# Fitting a minibinder to a Vagococcus acetyltransferase

A phenylalanine sits directly beside an arginine on one helix of the target, putting an aromatic ring and a positive charge side by side at the binding site. The target is ribosomal protein S18-alanine N-acetyltransferase from Vagococcus, and the binder is an 81-residue minibinder whose third strand pairs with a target strand. Nothing here rests on measured binding: every structure and outcome is a prediction.

Target sequence: MTRILAKKDYQIAAQQLQFTQLKGLEIKDVTYTDIKHLIKIQKAVYEGVAPWGRTVFLSELNGIHPTYYQLFRFQDTPIGFFGVRFEEKNGHITNVAILPDFQNIGIGSLMLSMIIKKAIESQCDTLTLEVRKSNLNAKRLYRRFGFESRSIKNRYYVDGEDAVFMEKRLEEL

Starting binder sequence: SEVERKLREYAQIAYDLVLRVAASESEEEAKRLYREHRREYGDRTEVLAVHFDKDANTYEITFALKVEGELPVYVILEAPK

The predicted pose of the binder on its target:
């Protein structure tokens, strides 16, 4: 039986390493039939408000720019997704959303790792995103992955909150 | 179990790569180690990202363990510099 929440210490040789294991995740490309799941996840993450509706998601997936959208399931239940839009050697992260019960167990780090790998394979020089000024946890995660604050977008969100614009410069492995 | 044994084996393989990369003396040697790992173990493991966490002074390695017939197990490993 695969478990997603297992944190196991692998005591390998003389070193005591900290492992985080994420078991039972099914990760697949988003299809048009998944949009209802994305909206439901957004509502759960943003206290009942989905920033993007069906029409916006359809436009994104059918747009002229390549995209990379992945839906995460655990035991057949959608539990999170991310999206990236590629343009001119830049990957713009449009969405990173994880259901509250699945936050802070390493899924965000896995998402960013997948995004970074895809951006490098797509020969991007940069990754960019906006994040709410008040979202300290997300900003901390992005900084840990090498994103740096570049500017403030005043009153960016519909409720009037500012966004921090962040950028990561990409280097090959 | 058999599956759990394979996961421990693959985790050891990924850990050994982290140690060899951490001990490498150049970027070129590190790249060679990653290429060799992909060639030898790519059907069983996949390195998704490697980055340096400056606050923890550790390398963070994210990889997938692929066991035939099972969903991948994603592993986030921290290794000292």
């Amino acid at each position: 039986m695969t478990r997603i929440l297992a944190k196991k210490d692998y005591q390998i040789a003389a070193q005591q390493l900290q492992f985080t294991q994420l078991k039972g995740l099914e990760i697949k490309d988003v299809t048009y039939t998944d949009i209802k799941h994305l909206i439901k996840i957004q509502k759960a993450v943003y206290e009942g408000v989905a920033p993007w509706g069906r029409t916006v998601f359809l436009s994104e997936l059918n747009g002229i720019h390549p995209t990379y959208y992945q839906l995460f399931r655990f035991q057949d239940t959608p539990i999170g997704f991310f999206g990236v839009r590629f343009e001119e050697k830049n990957g713009h992260i449009t969405n990173v959303a994880i259901l509250p019960d699945f936050q802070n167990i390493g899924i965000g780090s896995l998402m960013l790792s997948m995004i970074i790998k895809k951006a490098i394979e797509s020969q991007c020089d940069t990754l960019t995103l906006e994040v709410r000024k008040s979202n300290l946890n997300a900003k901390r995660l992005y900084r840990r992955f090498g994103f740096e604050s570049r500017s403030i977008k005043n009153r960016y969100y519909v409720d009037g909150e500012d966004a921090v614009f962040m950028e990561k410069r990409l280097e090959e492995l | 179990s058999e599956v759990e044994r394979k996961l421990r084996e693959y985790a050891q393989i990924a850990y050994d790569l982290v140690l060899r990369v951490a001990a490498s003396e150049s970027e070129e040697e590190a790249k060679r180690l990653y290429r060799e790992h992909r060639r030898e173990y790519g059907d069983r493991t996949e390195v998704l990202a490697v980055h340096f966490d400056k606050d923890a002074n550790t390398y963070e390695i994210t990889f997938a363990l692929k066991v035939e017939g099972e969903l991948p197990v994603y592993v986030i490993l921290e290794a000292p510099k």

Each trial makes one mutation in the parent sequence, meaning the best binder so far, and is judged against that parent.

## The pairing strand and the binder helices

Binder Tyr74, in the third strand, shares a backbone hydrogen bond with target Leu22 and rests against Leu22, Leu25, Ile27 and Leu110. What is the verdict on Tyr74→Ile?

Strongly detrimental, by prediction. The variant cannot be placed reliably on the target, so tyrosine stays. A shorter, branched side chain probably cannot span this hydrophobic patch as the ring does.

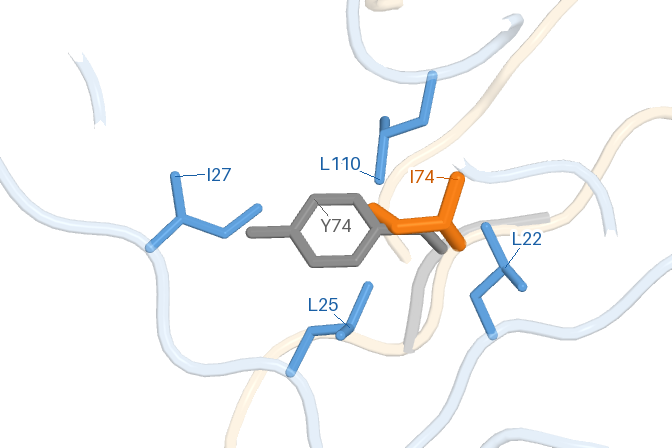
Tyr74→Ile is laid onto the parent's pose, with the old side chain gray, the new one orange, and target Leu22, Leu25, Ile27 and Leu110 blue. Here and below, any dashes link polar atoms that lie close in one sampled model; the text goes by what most predictions agree on, which may be fewer bonds.

Binder Tyr15, in the first helix, lies against target Ile12 and Leu17. Does Tyr15→Ala leave the predicted affinity intact?

Yes, it is about the same, and the parent is retained. Alanine only grazes target Leu17, which suggests that the ring's contacts bring little net benefit.

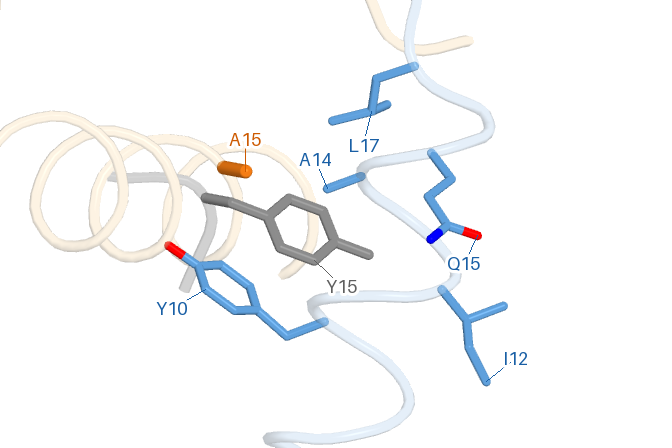
Tyr15→Ala is shown with target Ile12, Ala14 and Leu17.

Binder Tyr34, in the second helix, has no lasting contact with the target. Tyr34→Val: keep or toss?

Keep; predicted binding improves, and Val34 enters the parent sequence. Valine just brushes Leu173, the target's last residue. Elsewhere, binder Val73 reaches target Gln21 and binder Glu78 forms a salt bridge with target Arg144, although binder Glu27 comes near the similarly charged target Glu171. The smaller side chain may help indirectly, by letting the interface settle.

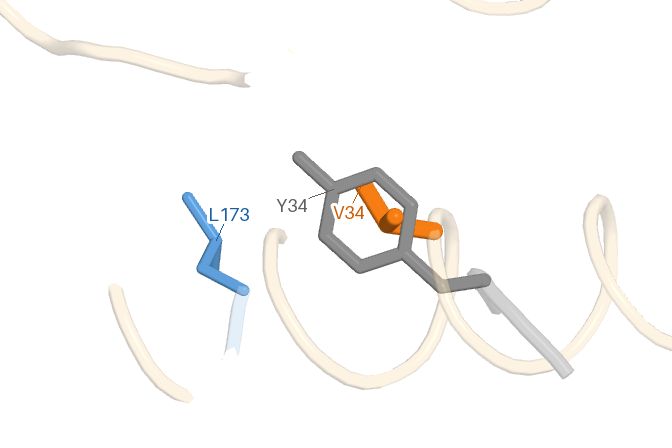
Tyr34→Val is shown with target Leu173.

Binder Lys31, on the same helix, leans on target Leu173. What is the verdict on Lys31→Arg?

Neutral in the prediction, so lysine stays. Arginine still meets target Leu173 and hydrogen-bonds to the Glu172 backbone, while binder Tyr15 gains contact with target Ala14. A bond to a presumably mobile chain end may be worth little.

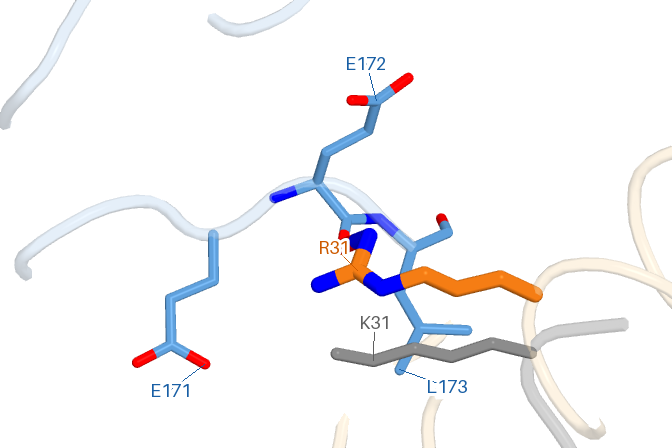
Lys31→Arg is shown with target Glu171, Glu172 and Leu173.

## The binder sheet and its surroundings

Binder Val73, in the third strand, sits against target Gln21 and Lys23. Does Val73→Leu preserve the predicted affinity?

No, it drops sharply, and valine stays. Leucine touches target Lys23 but not Gln21, and neighbouring binder Tyr74 loses target Leu25. Valine branches close to the backbone, a shape that favors strands and may keep this segment aligned.

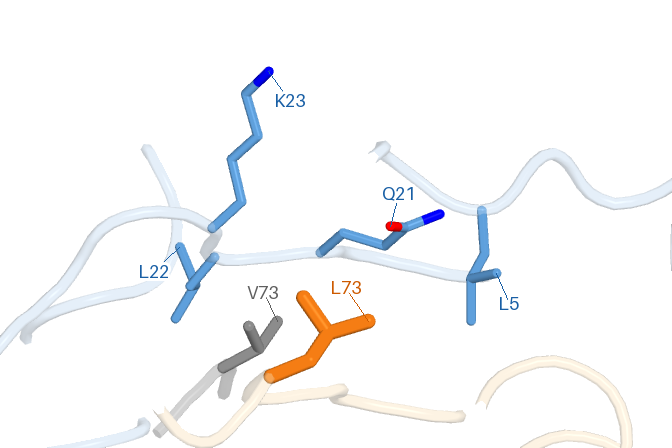
Val73→Leu is shown with target Gln21, Leu22 and Lys23.

Binder Val47, in the first strand, makes only glancing contact with target Lys117. Val47→Glu: keep or toss?

Toss; modelled binding is far worse. Glutamate forms a salt bridge with target Lys117, but the binder shifts. Its Leu7 meets target Phe19 and Gln21 and its Ala11 meets Phe19, while its Leu48 and Lys31 lose target Lys117 and Leu173, respectively. The new charge pair seems to come at the price of a better overall fit.

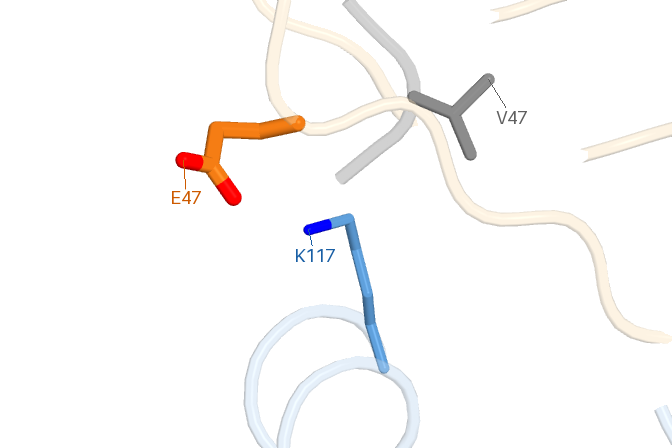
Val47→Glu is shown with target Lys117, with the parent laid onto the new pose.

Binder Leu19, in the first helix, scarcely reaches target Ala13. What is the verdict on Leu19→Gln?

Highly detrimental to predicted binding, so leucine remains. Glutamine skims target Gln15 and Leu17, and binder Tyr74 loses target Leu25. A polar amide may be unwelcome here, but such light contacts do not readily explain so large a loss.

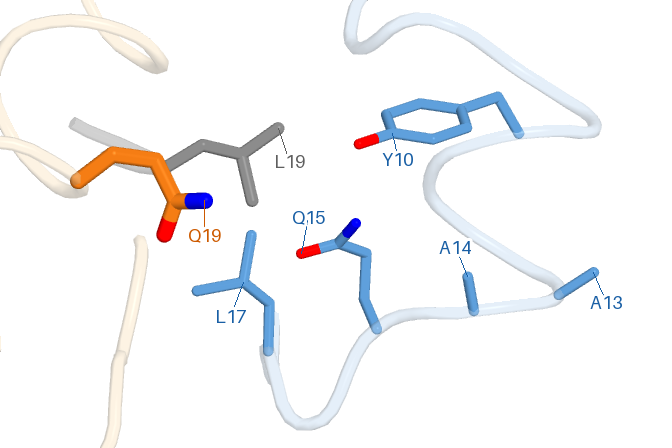
Leu19→Gln is shown with target Ala13, Gln15 and Leu17.

Binder Glu60, in the second strand, forms a salt bridge with target Arg144. Does Glu60→Asp leave the computed affinity intact?

No, it falls steeply, and the parent stands. Aspartate makes the same salt bridge, so the contacts offer no explanation. Possibly its weaker preference for strands matters, or the shorter side chain holds its charge in a less comfortable spot.

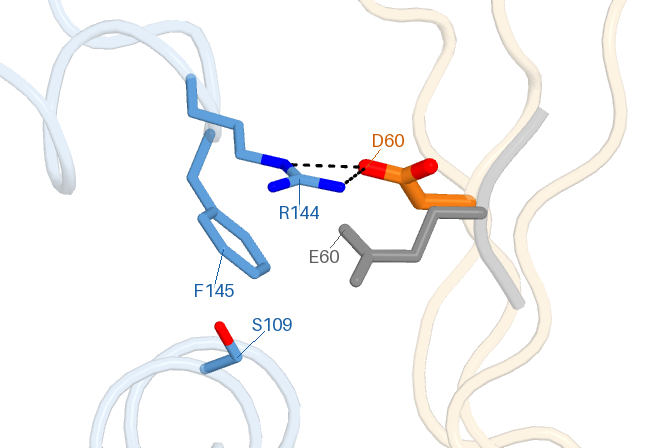
Glu60→Asp is shown with target Ser109, Arg144 and Phe145.

Binder Ile76, in the third strand, pairs its backbone with target Thr20 and nestles against Thr20 and Gly106. Ile76→Gln: keep or toss?

Toss; predicted binding worsens greatly, and no dependable bound arrangement emerges. Glycine leaves room on the target helix that isoleucine probably fills well, whereas glutamine would put a polar group where it may lack partners.

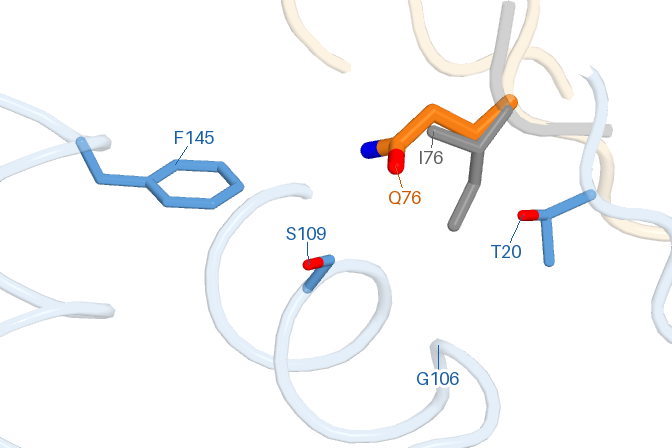
Ile76→Gln is laid onto the parent's pose, with target Thr20, Gly106, Ser109 and Phe145.

## A binder loop and the first helix

Binder Glu25 lies in a loop and makes no consistent contact with the target. What is the verdict on Glu25→Asp?

Detrimental, as computed, so glutamate stays. Aspartate has no regular target partner either, and the contacts leave this result unexplained.

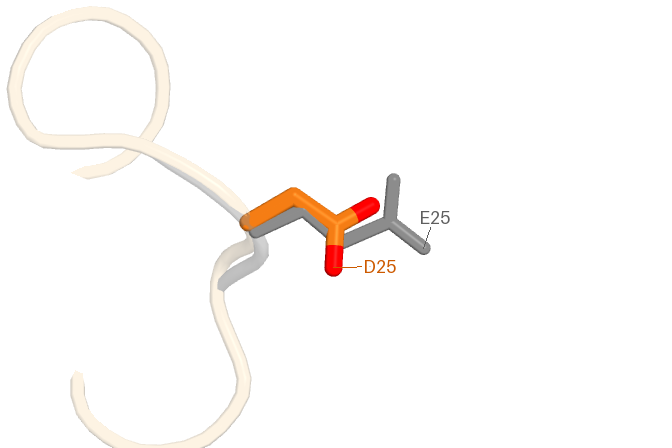
Glu25→Asp is shown with the parent laid onto the new pose and no target residue near enough to draw.

In the current parent, which carries Val34, binder Tyr15 rests on target Leu17. Does Tyr15→Ala leave the predicted affinity unchanged in this setting?

No, it actually increases, and Ala15 joins the parent sequence. Alanine contacts target Ile12, and binder Val34 now sits properly against target Leu173. Removing the ring may allow a closer fit. Because the same mutation is neutral alongside Tyr34, its value appears to depend on the rest of the binder.

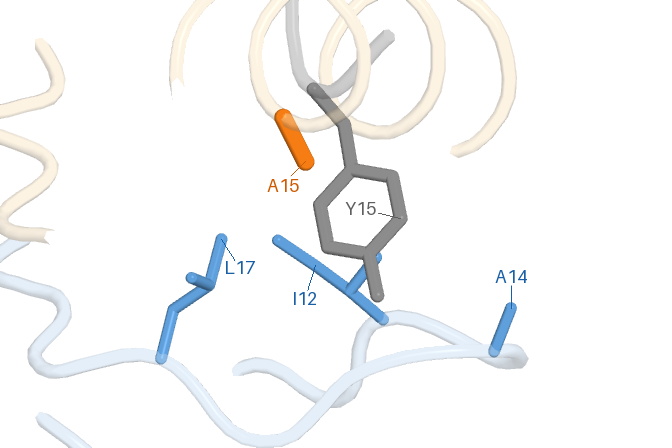
Tyr15→Ala is shown with target Ile12, Ala14 and Leu17.

## The target's helical surfaces

Binder Glu60 still pairs its charge with target Arg144. Glu60→Ile: keep or toss?

Keep; modelled binding improves, and Ile60 is carried forward. Isoleucine trades the salt bridge for contact with target Phe145. Binder Val18 also gains target Leu17, and binder His51 hydrogen-bonds to target Lys168 and the Gly146 backbone. Taken with the aspartate result, this suggests that a strand-favoring, nonpolar side chain against the ring is worth more than a charge pair.

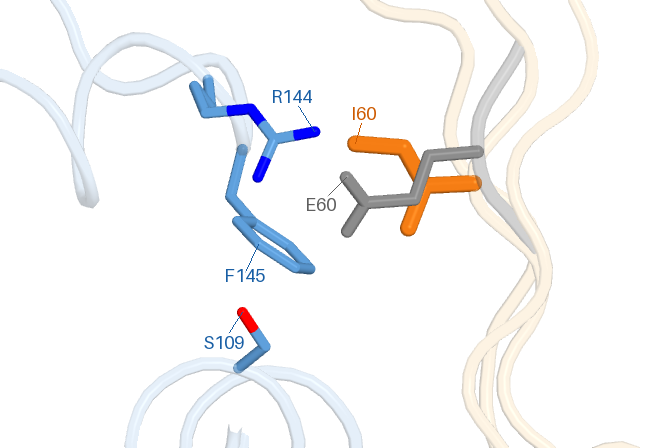
Glu60→Ile is shown with target Ser109, Arg144 and Phe145.

Binder Leu19 now lies against target Ala14. What is the verdict on Leu19→Gly?

Neutral for predicted binding, and the parent keeps leucine. Glycine has no persistent target contact, so leucine's packing looks dispensable. The glutamine penalty may therefore reflect what glutamine adds, although the two trials have different parents.

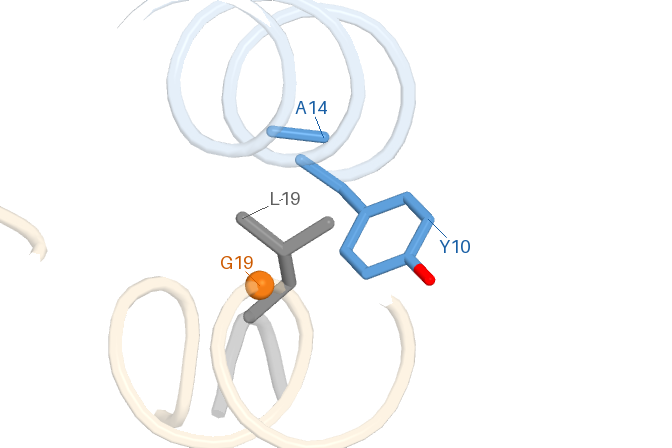
Leu19→Gly is shown with target Tyr10 and Ala14.

Binder His51, in the first strand, touches target Phe145 and hydrogen-bonds to Lys168 and the backbones of Arg144 and Gly146. Does His51→Val leave the expected affinity where it is?

No, it rises, and Val51 becomes part of the parent sequence. Valine gives up the hydrogen bonds but stays on target Phe145, while binder Ala49 gains target Ile116. Those bonds may do little more than repay the cost of stripping water from histidine, a cost that valine largely avoids.

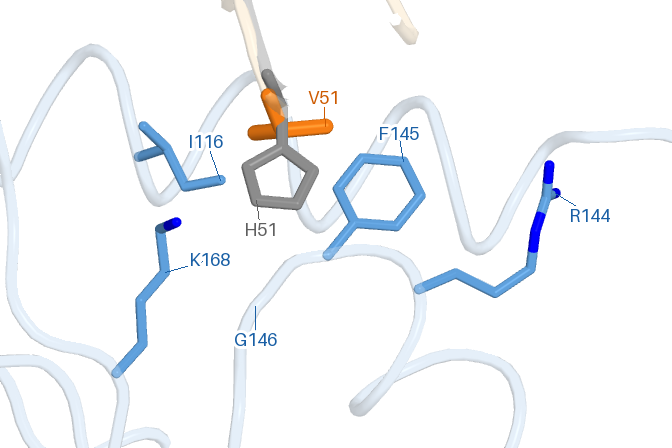
His51→Val is shown with target Ile116, Arg144, Phe145, Gly146 and Lys168.

Binder Val51 rests on target Phe145. Val51→Met: keep or toss?

Either; predicted binding is essentially unaffected, and valine is retained. Methionine reaches target Ile116, Phe145 and Lys168, but binder Ala49 loses Ile116 and binder Ile60 loses Phe145. The longer side chain seems merely to take over its neighbours' work.

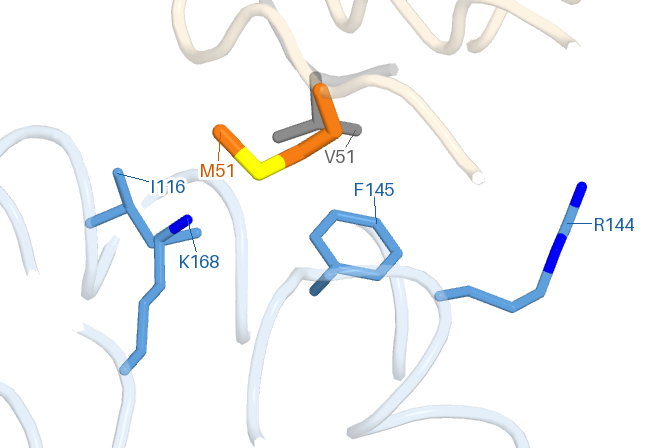
Val51→Met is shown with target Ile116, Phe145 and Lys168.

Binder Ile76 still bonds to the backbone of target Thr20 and fits against Thr20 and Gly106. What is the verdict on Ile76→Tyr?

Detrimental to predicted binding, so isoleucine stays. Tyrosine preserves those interactions and adds target Ser109, yet its ring may be too bulky for the space. With glutamine also losing ground, the position appears to prefer a compact hydrophobic residue.

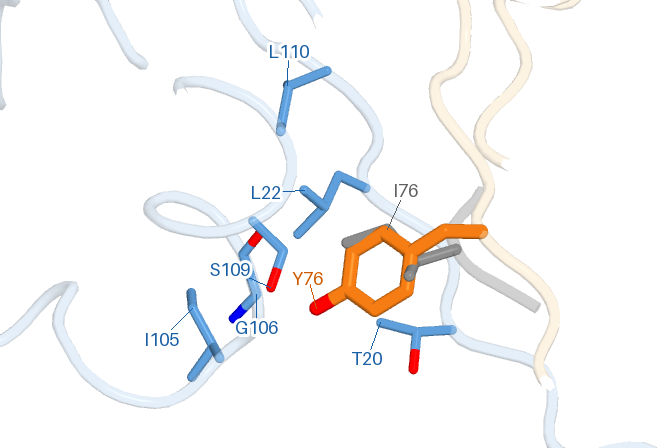
Ile76→Tyr is shown with target Thr20, Gly106 and Ser109.

## The whole interface

The best design overall carries Tyr15→Ala + Tyr34→Val + His51→Val + Glu60→Ile. It ranks far above the starting binder, and its interface is predicted with confidence.

Final binder sequence: SEVERKLREYAQIAADLVLRVAASESEEEAKRLVREHRREYGDRTEVLAVVFDKDANTYIITFALKVEGELPVYVILEAPK

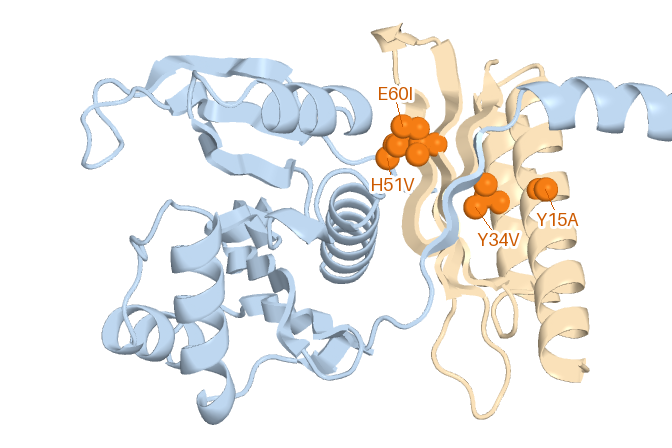
The final complex has the target in pale blue and the binder in pale orange, with side chains that differ from the start as orange spheres.

The predictions favor a binder strand whose residues 74, 76 and 78 pair with the backbone of target Leu22, Thr20 and Gln18. Along it, the best side chains tried are valine at 73, tyrosine at 74 against target Ile27 and Leu110, and isoleucine at 76 over target Gly106. Around target Phe145, they favor nonpolar binder residues: isoleucine at 60 and valine or methionine at 51. On the binder helices, valine at 34 does better than tyrosine, as does alanine at 15 once Val34 is present.

Salt bridges accompany this packing, joining binder Glu46 to target Lys117, binder Asp53 and Glu78 to target Arg144, and binder Asp55 to target Arg143, though no trial tests them directly. The predictions disfavor glutamate at binder position 47, aspartate at 25 or 60, glutamine at 19, and the reshaped side chains tried at 73, 74 and 76. Overall, they favor well-fitted nonpolar packing over an extra hydrogen bond or charge pair.